The target is a peptidase from Staphylococcus, possibly a single domain of it: MSRLTKLNQSLKEKHLEAVVILSDYNRRYLSGFTGTSGALIITESKQLLITDFRYIEQATSQAPDFTIIKQQGALIDEVKQQLEQLNVQNVGFEGDLVSYDTYLQLSKSYISLISISGLVEQIREVKDESEIAIIQKSC

The starting nanobody, numbered sequentially along its chain: EVQLVESGGGLVQPGGSLRLSCVGSGRMDLVDVMGWYRQAPGQEPEFLARINGNGYASYADSVKGRFTISRDLAKSTVYLQMDYLKPEDTAVYYCNANYVFRSDEAWGQGTQVTVSS

The two are predicted to dock like this:
């Protein structure tokens, strides 16, 4: 069972329509993309990878299961625009890994943001307690 | 810590209405999304509705059109208005609060709703 299939099953159990992945480790783990900037939006039917002009060719090669979206401005603004286009309201996010400033930037009035920190850990099949990272700075 | 207390449950006839209340106390500044779940005897818990801090709500298909979630931020209270109640709505109803930066949730003690003729 693929990592994305396991994630989507867990999202259904939590009544989430989408999840946004911003951390470097989880982005790489779920997509294969090793670039230093980007976000994933994963729904039952769509897998989006948002990144800037530097990484479009790399992301296309590394993340064949994802639709690559080129940022037209700031990363978080593009994430919000894509969530709006997907017409989703219940959205998971990495509550223990993102900064307060990132949470505020991601917030929209019609979106319910639900922390999924334990869910991401369950998807990781390789035990690596030493690599847990907490991102506390703004983007 | 957040504490949640539900009220407003009771016995009602089919087709009737009830309004549940959930009053929150403590660190409510750590919570944004609140919701309602129910569990009938011998069944898995069922998600019913969610509402965020801006008042936007979403519903499970099973209750859409009959149930309305709302909140009063000044009173730290979330409501569930239940209309056109059916015997199948008989359950214990739980209020739930999601911490913004933690994966754990706060739960109320539950309030019994019984729909019978």
């Amino acid at each position: 069972m693929s990592r994305l299939t396991k994630l989507n099953q867990s999202l259904k159990e939590k009544h989430l329509e989408a999840v946004v992945i911003l951390s470097d480790y989880n982005r790489r783990y779920l997509s294969g993309f090793t670039g230093t900037s980007g976000a994933l939006i994963i729904t039952e039917s769509k897998q989006l990878l948002i990144t800037d002009f530097r990484y479009i060719e790399q992301a296309t090669s590394q993340a064949p299961d994802f639709t690559i979206i080129k940022q037209q401005g700031a990363l978080i603004d593009e994430v919000k625009q894509q969530l709006e286009q997907l017409n989703v309201q219940n959205v998971g996010f990495e509550g223990d890994l993102v900064s307060y400033d990132t949470y505020l930037q991601l917030s929209k009035s019609y979106i319910s943001l639900i922390s999924i920190s334990g869910l991401v850990e369950q998807i990781r099949e390789v035990k690596d307690e030493s690599e847990i990272a907490i991102i506390q700075k703004s983007c | 810590e957040v504490q949640l207390v539900e009220s407003g449950g009771g016995l009602v006839q089919p087709g009737g209405s009830l309004r549940l209340s959930c009053v929150g106390s403590g660190r409510m500044d750590l919570v944004d999304v609140m919701g309602w779940y129910r569990q009938a005897p011998g069944q898995e818990p069922e998600f019913l509705a969610r509402i965020n801090g801006n008042g936007y709500a979403s519903y499970a298909d099973s209750v859409k059109g009959r149930f309305t979630i709302s909140r009063d931020l000044a009173k730290s209270t979330v409501y569930l208005q239940m209309d056109y109640l059916k015997p199948e709505d008989t359950a214990v109803y739980y209020c739930n609060a999601n911490y913004v930066f933690r994966s754990d949730e706060a739960w109320g003690q539950g309030t019994q709703v019984t729909v019978s003729s």

All structures and binding effects here, however plausible, were computed rather than measured.

## Candidate 1: N52S, N98Q

Computed against the starting design, N52S with N98Q was strongly negative for binding. The binder's Asn52, in CDR2, had hydrogen-bonded to the backbone of target Ser109 and Ile111, while Asn98, in CDR3, rested against target Ile114. No reliable complex emerged, perhaps partly because serine was too short to reach that backbone.

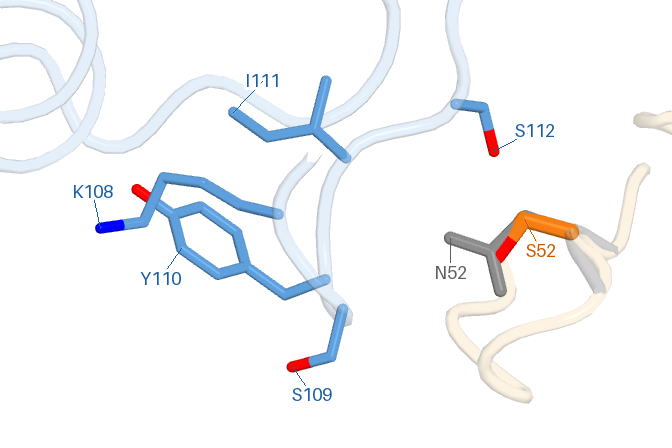
N52S overlaid on the starting pose near target Ser109 and Ile111, with the old side chain gray, the new one orange and target residues blue. Throughout, dashed lines are the polar contacts of just the one model drawn; a bond that most other predictions lack is treated as absent in the text.

## Candidate 2: N52D, V100P

Owing to N52D and V100P, the predicted complex weakened sharply and had no trustworthy pose. Aspartate kept asparagine's shape but lacked its hydrogen-bond donor. Proline may also have distorted CDR3 where valine had met target Tyr103.

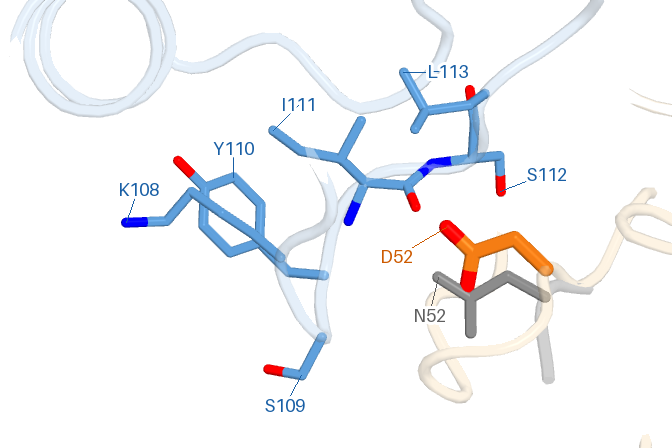
N52D overlaid on the starting pose near target Ser109 to Ser112.

## Candidate 3: R50L, N98D

For R50L with N98D, predicted binding showed a large loss relative to the incumbent, with no dependable placement. Leucine could not reproduce the hydrogen bonds from Arg50, in CDR2, to the backbone of target Lys14 and His15. Aspartate brought a charge to the position facing the target's hydrophobic Ile114. Either could have been responsible.

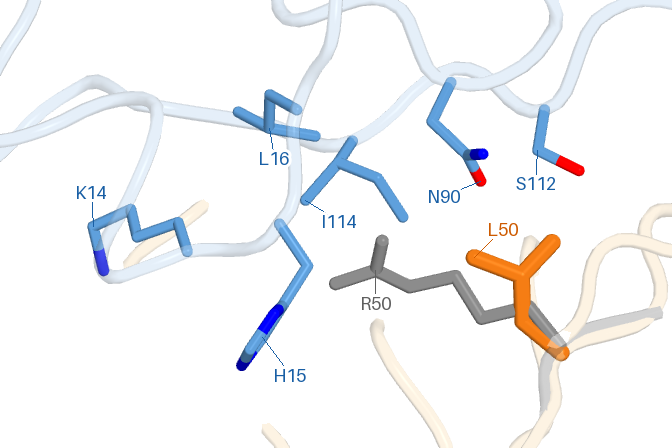
R50L overlaid on the starting pose near target Lys14, His15 and Ile114.

## Candidate 4: D32T, N98H

The modeled complex suggested that D32T with N98H tightened binding. In CDR1, Asp32 had only grazed target Tyr103. Threonine packed against that ring and hydrogen-bonded both to it and to the backbone of target Leu113, while His98 kept the Ile114 contact. CDR2 gained hydrogen bonds too, although binder Phe101 left Tyr103. Threonine's pairing of methyl and hydroxyl plausibly suited the site, but its share was not isolated. Both substitutions were carried forward.

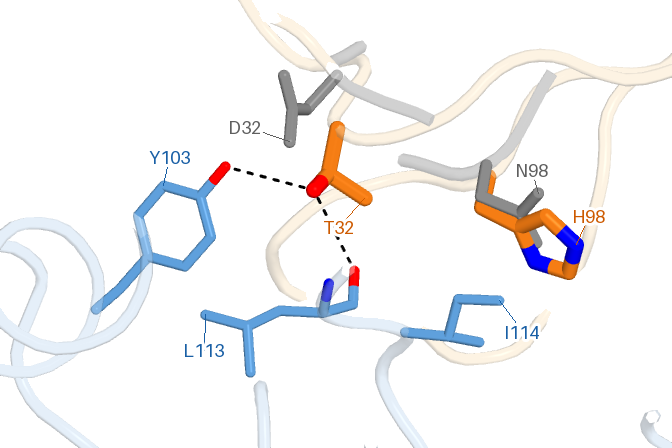
D32T and N98H with target Tyr103, Leu113 and Ile114.

## Candidate 5: S58T, Y99F

When S58T and Y99F were introduced, predicted binding was essentially no different. In CDR2, Thr58 kept serine's hydrogen bond to target Asn90, packed against it and also bonded to target Gln89. Phe99, like the tyrosine before it, only brushed target Ser115. The extra contacts brought no evident benefit, and the incumbent stayed.

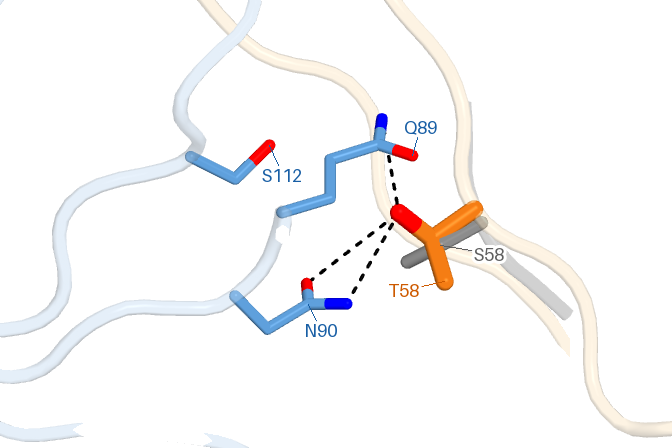
S58T with target Gln89, Asn90 and Ser112.

## Candidate 6: N52S, H98Q

Under N52S and H98Q, the interface was predicted to become much weaker, with no settled pose. The incumbent's Asn52 bonded to the backbone of target Tyr110 and Ile111, and His98 lay against target Ile114. Thr32 evidently could not rescue the serine and glutamine pairing from candidate 1.

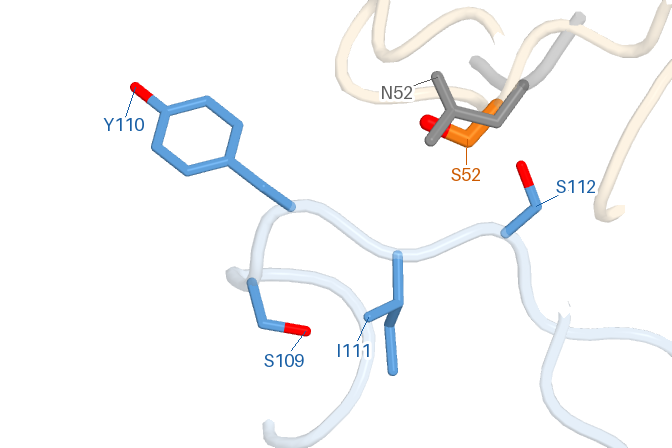
N52S with target Tyr110, Ile111 and Ser112.

## Candidate 7: N52R, R102Y

Computed against the incumbent, N52R with R102Y was strongly negative for binding and gave no credible complex. In CDR3, Arg102 had hardly reached target Ser115, so suspicion fell mainly on position 52. Arginine could donate hydrogen bonds but was probably too long for asparagine's place.

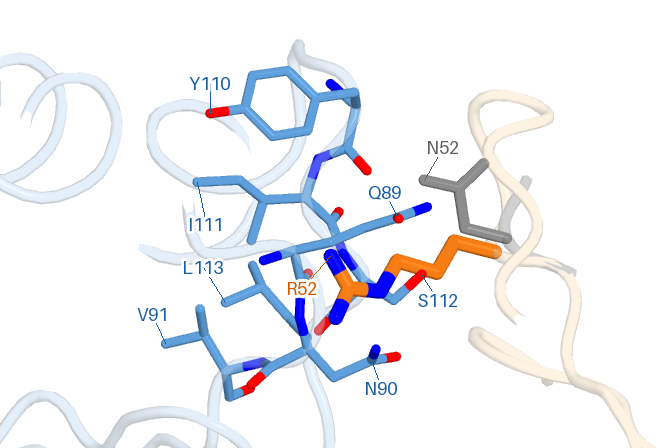
N52R overlaid on the incumbent's pose near target Tyr110 to Ser112.

## Candidate 8: N52G, A57T

With N52G and A57T, the predicted complex weakened greatly and could not be placed reliably. Glycine removed the amide that had held the target backbone. Threonine added a branched side chain in CDR2, where Ala57 had bonded to target Gln89 through its own backbone.

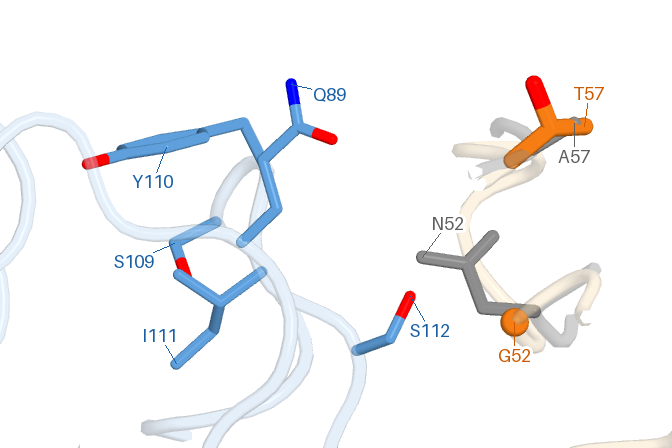
N52G and A57T with target Gln89, Tyr110 and Ile111.

## Candidate 9: F101W, R102Y

For F101W with R102Y, the predicted result was a loss of binding. Phe101, in CDR3, had rested on target Gly95 and Tyr100. Tryptophan lay against Tyr100 and Tyr103 instead, with a backbone hydrogen bond to target Ser117, while Tyr102 remained peripheral. However, binder Thr32 stopped packing against Tyr103, and CDR2 lost bonds to target Ser107 and Gln89. The larger ring may have nudged the binder out of position.

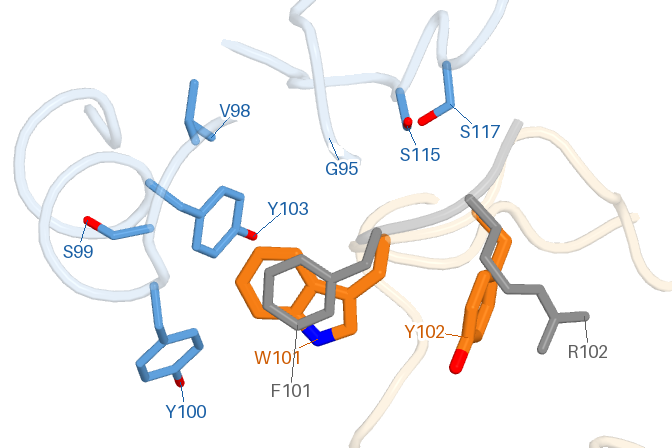
F101W and R102Y with target Tyr100, Tyr103 and Ser115.

## Candidate 10: N52P, S58L

Modeling suggested that N52P with S58L loosened binding severely, leaving the pose unresolved. Both removed polar side chains from CDR2. Proline could not replace asparagine's bonds to the target backbone, nor leucine serine's bond to target Asn90.

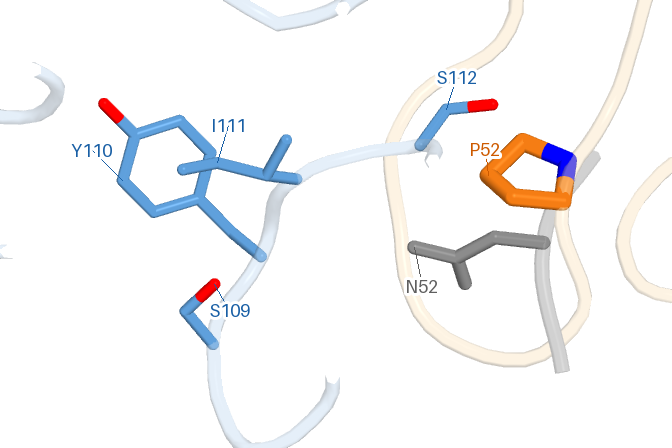
N52P with target Tyr110, Ile111 and Ser112.

## Candidate 11: N54S, F101H

When N54S and F101H were introduced, the predicted complex was far weaker and its geometry uncertain. Asn54, in CDR2, had bonded to the backbone of target Ser107 and Ser109, a span serine may not have covered. Histidine offered target Tyr100 a smaller, more polar ring than phenylalanine.

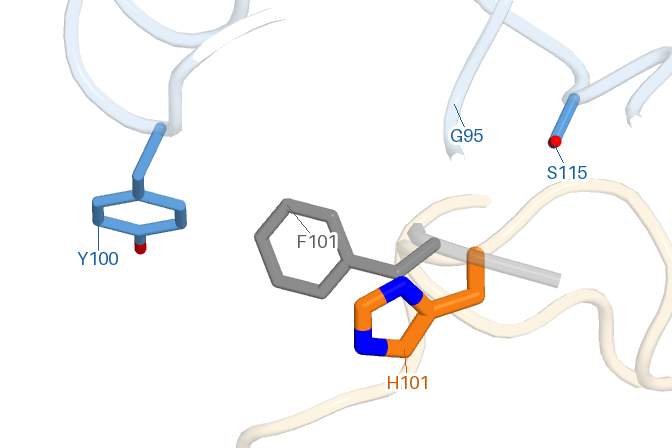
F101H overlaid on the incumbent's pose near target Gly95 and Tyr100.

## Candidate 12: N52H, S103V

Under N52H and S103V, the interface was expected to become much weaker, and no convincing arrangement appeared. Histidine's rigid ring probably could not mimic the Asn52 amide. Valine lacked the hydroxyl of binder Ser103, a CDR3 residue that had bonded to the backbone of target Ser117.

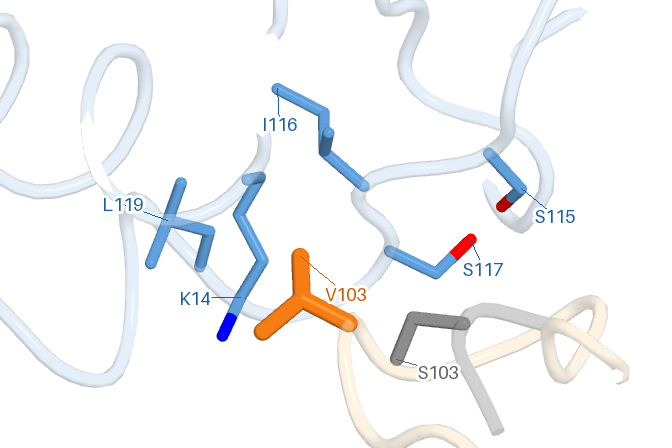
S103V with target Ile116 and Ser117.

## Candidate 13: Y56V, Y99V

Computed against the incumbent, Y56V with Y99V was strongly negative for binding, without a reliable pose. Tyr56, in CDR2, had lain against target Tyr110, and valine offered much less surface. Binder Tyr99 made little contact but may have supported the shape of CDR3.

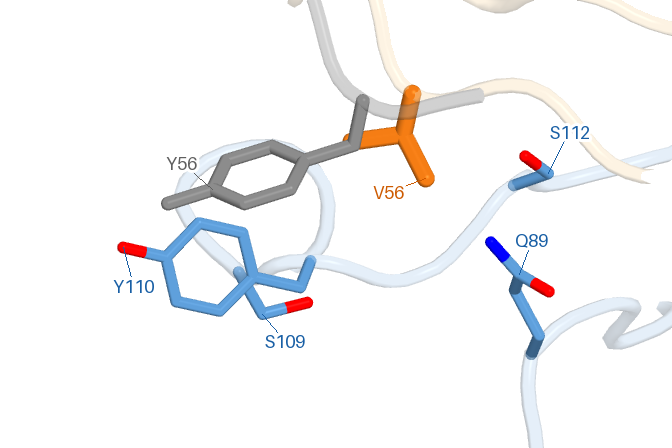
Y56V with target Ser109 and Tyr110.

## Candidate 14: Y56W, S58E

Owing to Y56W and S58E, the predicted complex weakened markedly and lacked a credible pose. Tryptophan kept an aromatic ring for target Tyr110 but may have been too bulky. Glutamate put a longer, charged side chain where serine had bonded to target Asn90.

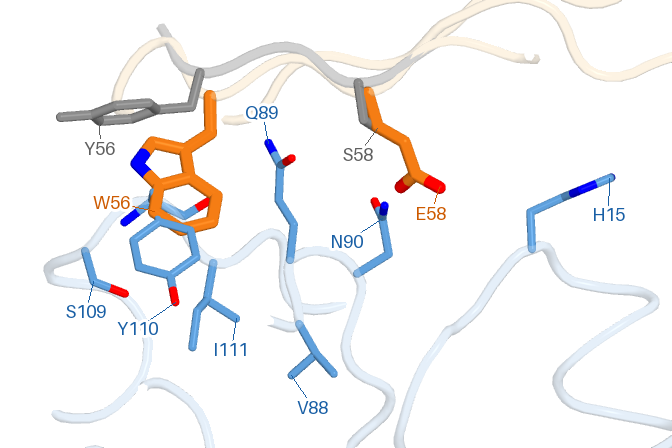
Y56W and S58E overlaid on the incumbent's pose near target Asn90 and Tyr110.

## Candidate 15: A57G, V100I

For A57G with V100I, predicted binding showed a gain over the incumbent. Gly57 retained the backbone bond to target Gln89, Ile100 still packed against target Tyr103, and binder Asn52 regained its bond to the backbone of target Ser109. Glycine may have let CDR2 settle, or isoleucine may have covered the ring better. Both were carried forward.

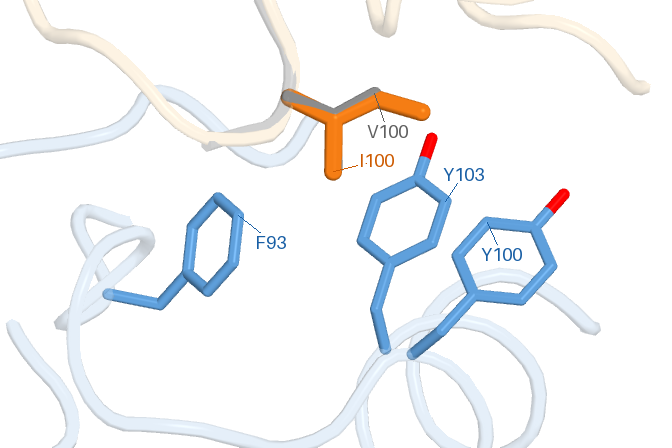
V100I with target Phe93, Tyr100 and Tyr103.

## Candidate 16: T32H, I100V

The modeled complex suggested that T32H with I100V loosened binding. His32 still hydrogen-bonded to target Tyr103 but lost threonine's packing there and its bond to the backbone of target Leu113. Val100 stayed against Tyr103. Despite new packing elsewhere, CDR2 lost bonds to target Gln89, Ser107 and Tyr110, suggesting a poorer overall fit.

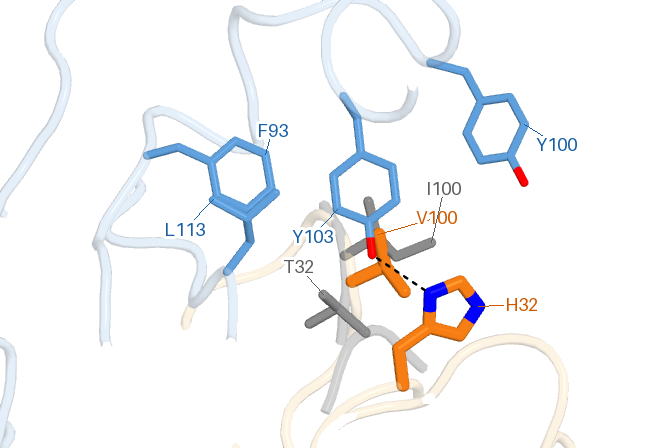
I100V and T32H with target Tyr103 and Leu113.

## Candidate 17: G57F, I100T

When G57F and I100T were introduced, the predicted complex was far weaker. Phe57 lost the backbone bond to target Gln89, while the more polar Thr100 still touched target Tyr103. Binder Phe101 gained contacts, but Thr32 lost its hold on target Tyr103 and Leu113. Bulk at position 57 may have shifted the whole binder.

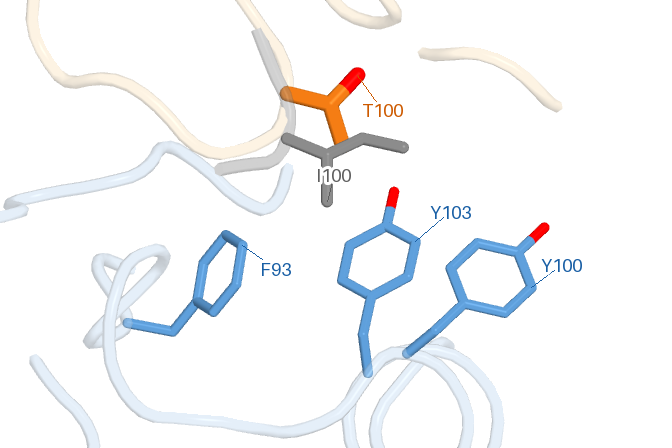
I100T with target Phe93, Tyr100 and Tyr103.

## Candidate 18: R50N, G53R

Under R50N and G53R, the interface was predicted to become much stronger. Asn50 kept a hydrogen bond to target Asn90 but gave up arginine's contacts with target Lys14, His15 and Ile114, so those were evidently dispensable here. In CDR2, Gly53 had made no lasting contact, whereas Arg53 packed against target Tyr103. Arginine's flat, charged tip suits aromatic rings, which may explain the gain, though neither substitution was tested alone. Both were kept.

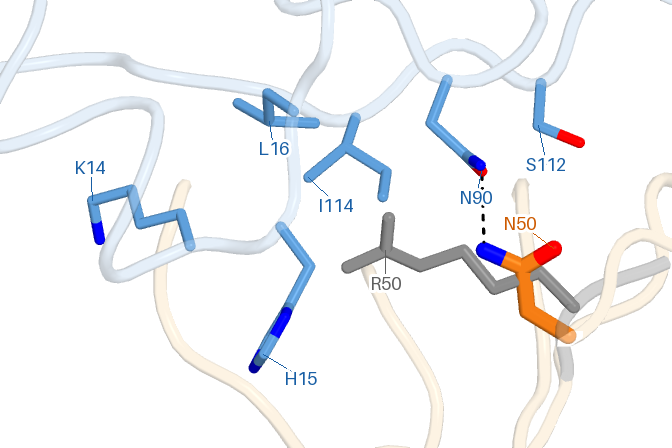
R50N with target Lys14, His15, Asn90 and Ile114.

## What the predictions favor

The best design carried D32T, R50N, G53R, A57G, N98H and V100I, with a confidently modeled interface and far better predicted binding than the start: EVQLVESGGGLVQPGGSLRLSCVGSGRMDLVTVMGWYRQAPGQEPEFLANINRNGYGSYADSVKGRFTISRDLAKSTVYLQMDYLKPEDTAVYYCNAHYIFRSDEAWGQGTQVTVSS

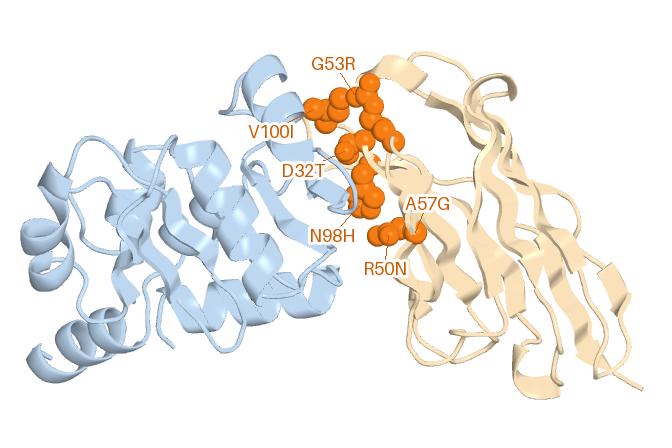
The final complex, with the target pale blue, the binder pale orange and side chains that differ from the start as orange spheres.

The predictions favor surrounding target Tyr103 with a small hydroxyl-bearing residue at binder position 32, arginine at 53 and an aliphatic side chain at 100. They also favor the amides of binder Asn52 and Asn54 against the target backbone from Ser107 to Ile111. Every candidate replacing Asn52 fared far worse, although each carried a second substitution.

Target Asn90 and Gln89 appear to want compact polar partners at binder positions 50 and 58, with little or no side chain at 57. Elsewhere, the favored packing sets binder Tyr56 against target Tyr110, Phe101 against target Tyr100, and Val33 and His98 against target Ile114, while binder Ser103 bonds to the backbone of target Ser117.

As far as paired substitutions can show, the predictions discourage bulk at binder positions 32 and 57, resizing the rings at 56 and 101, and gaining local contacts at the expense of the hydrogen bonds made by Thr32 and CDR2's asparagines.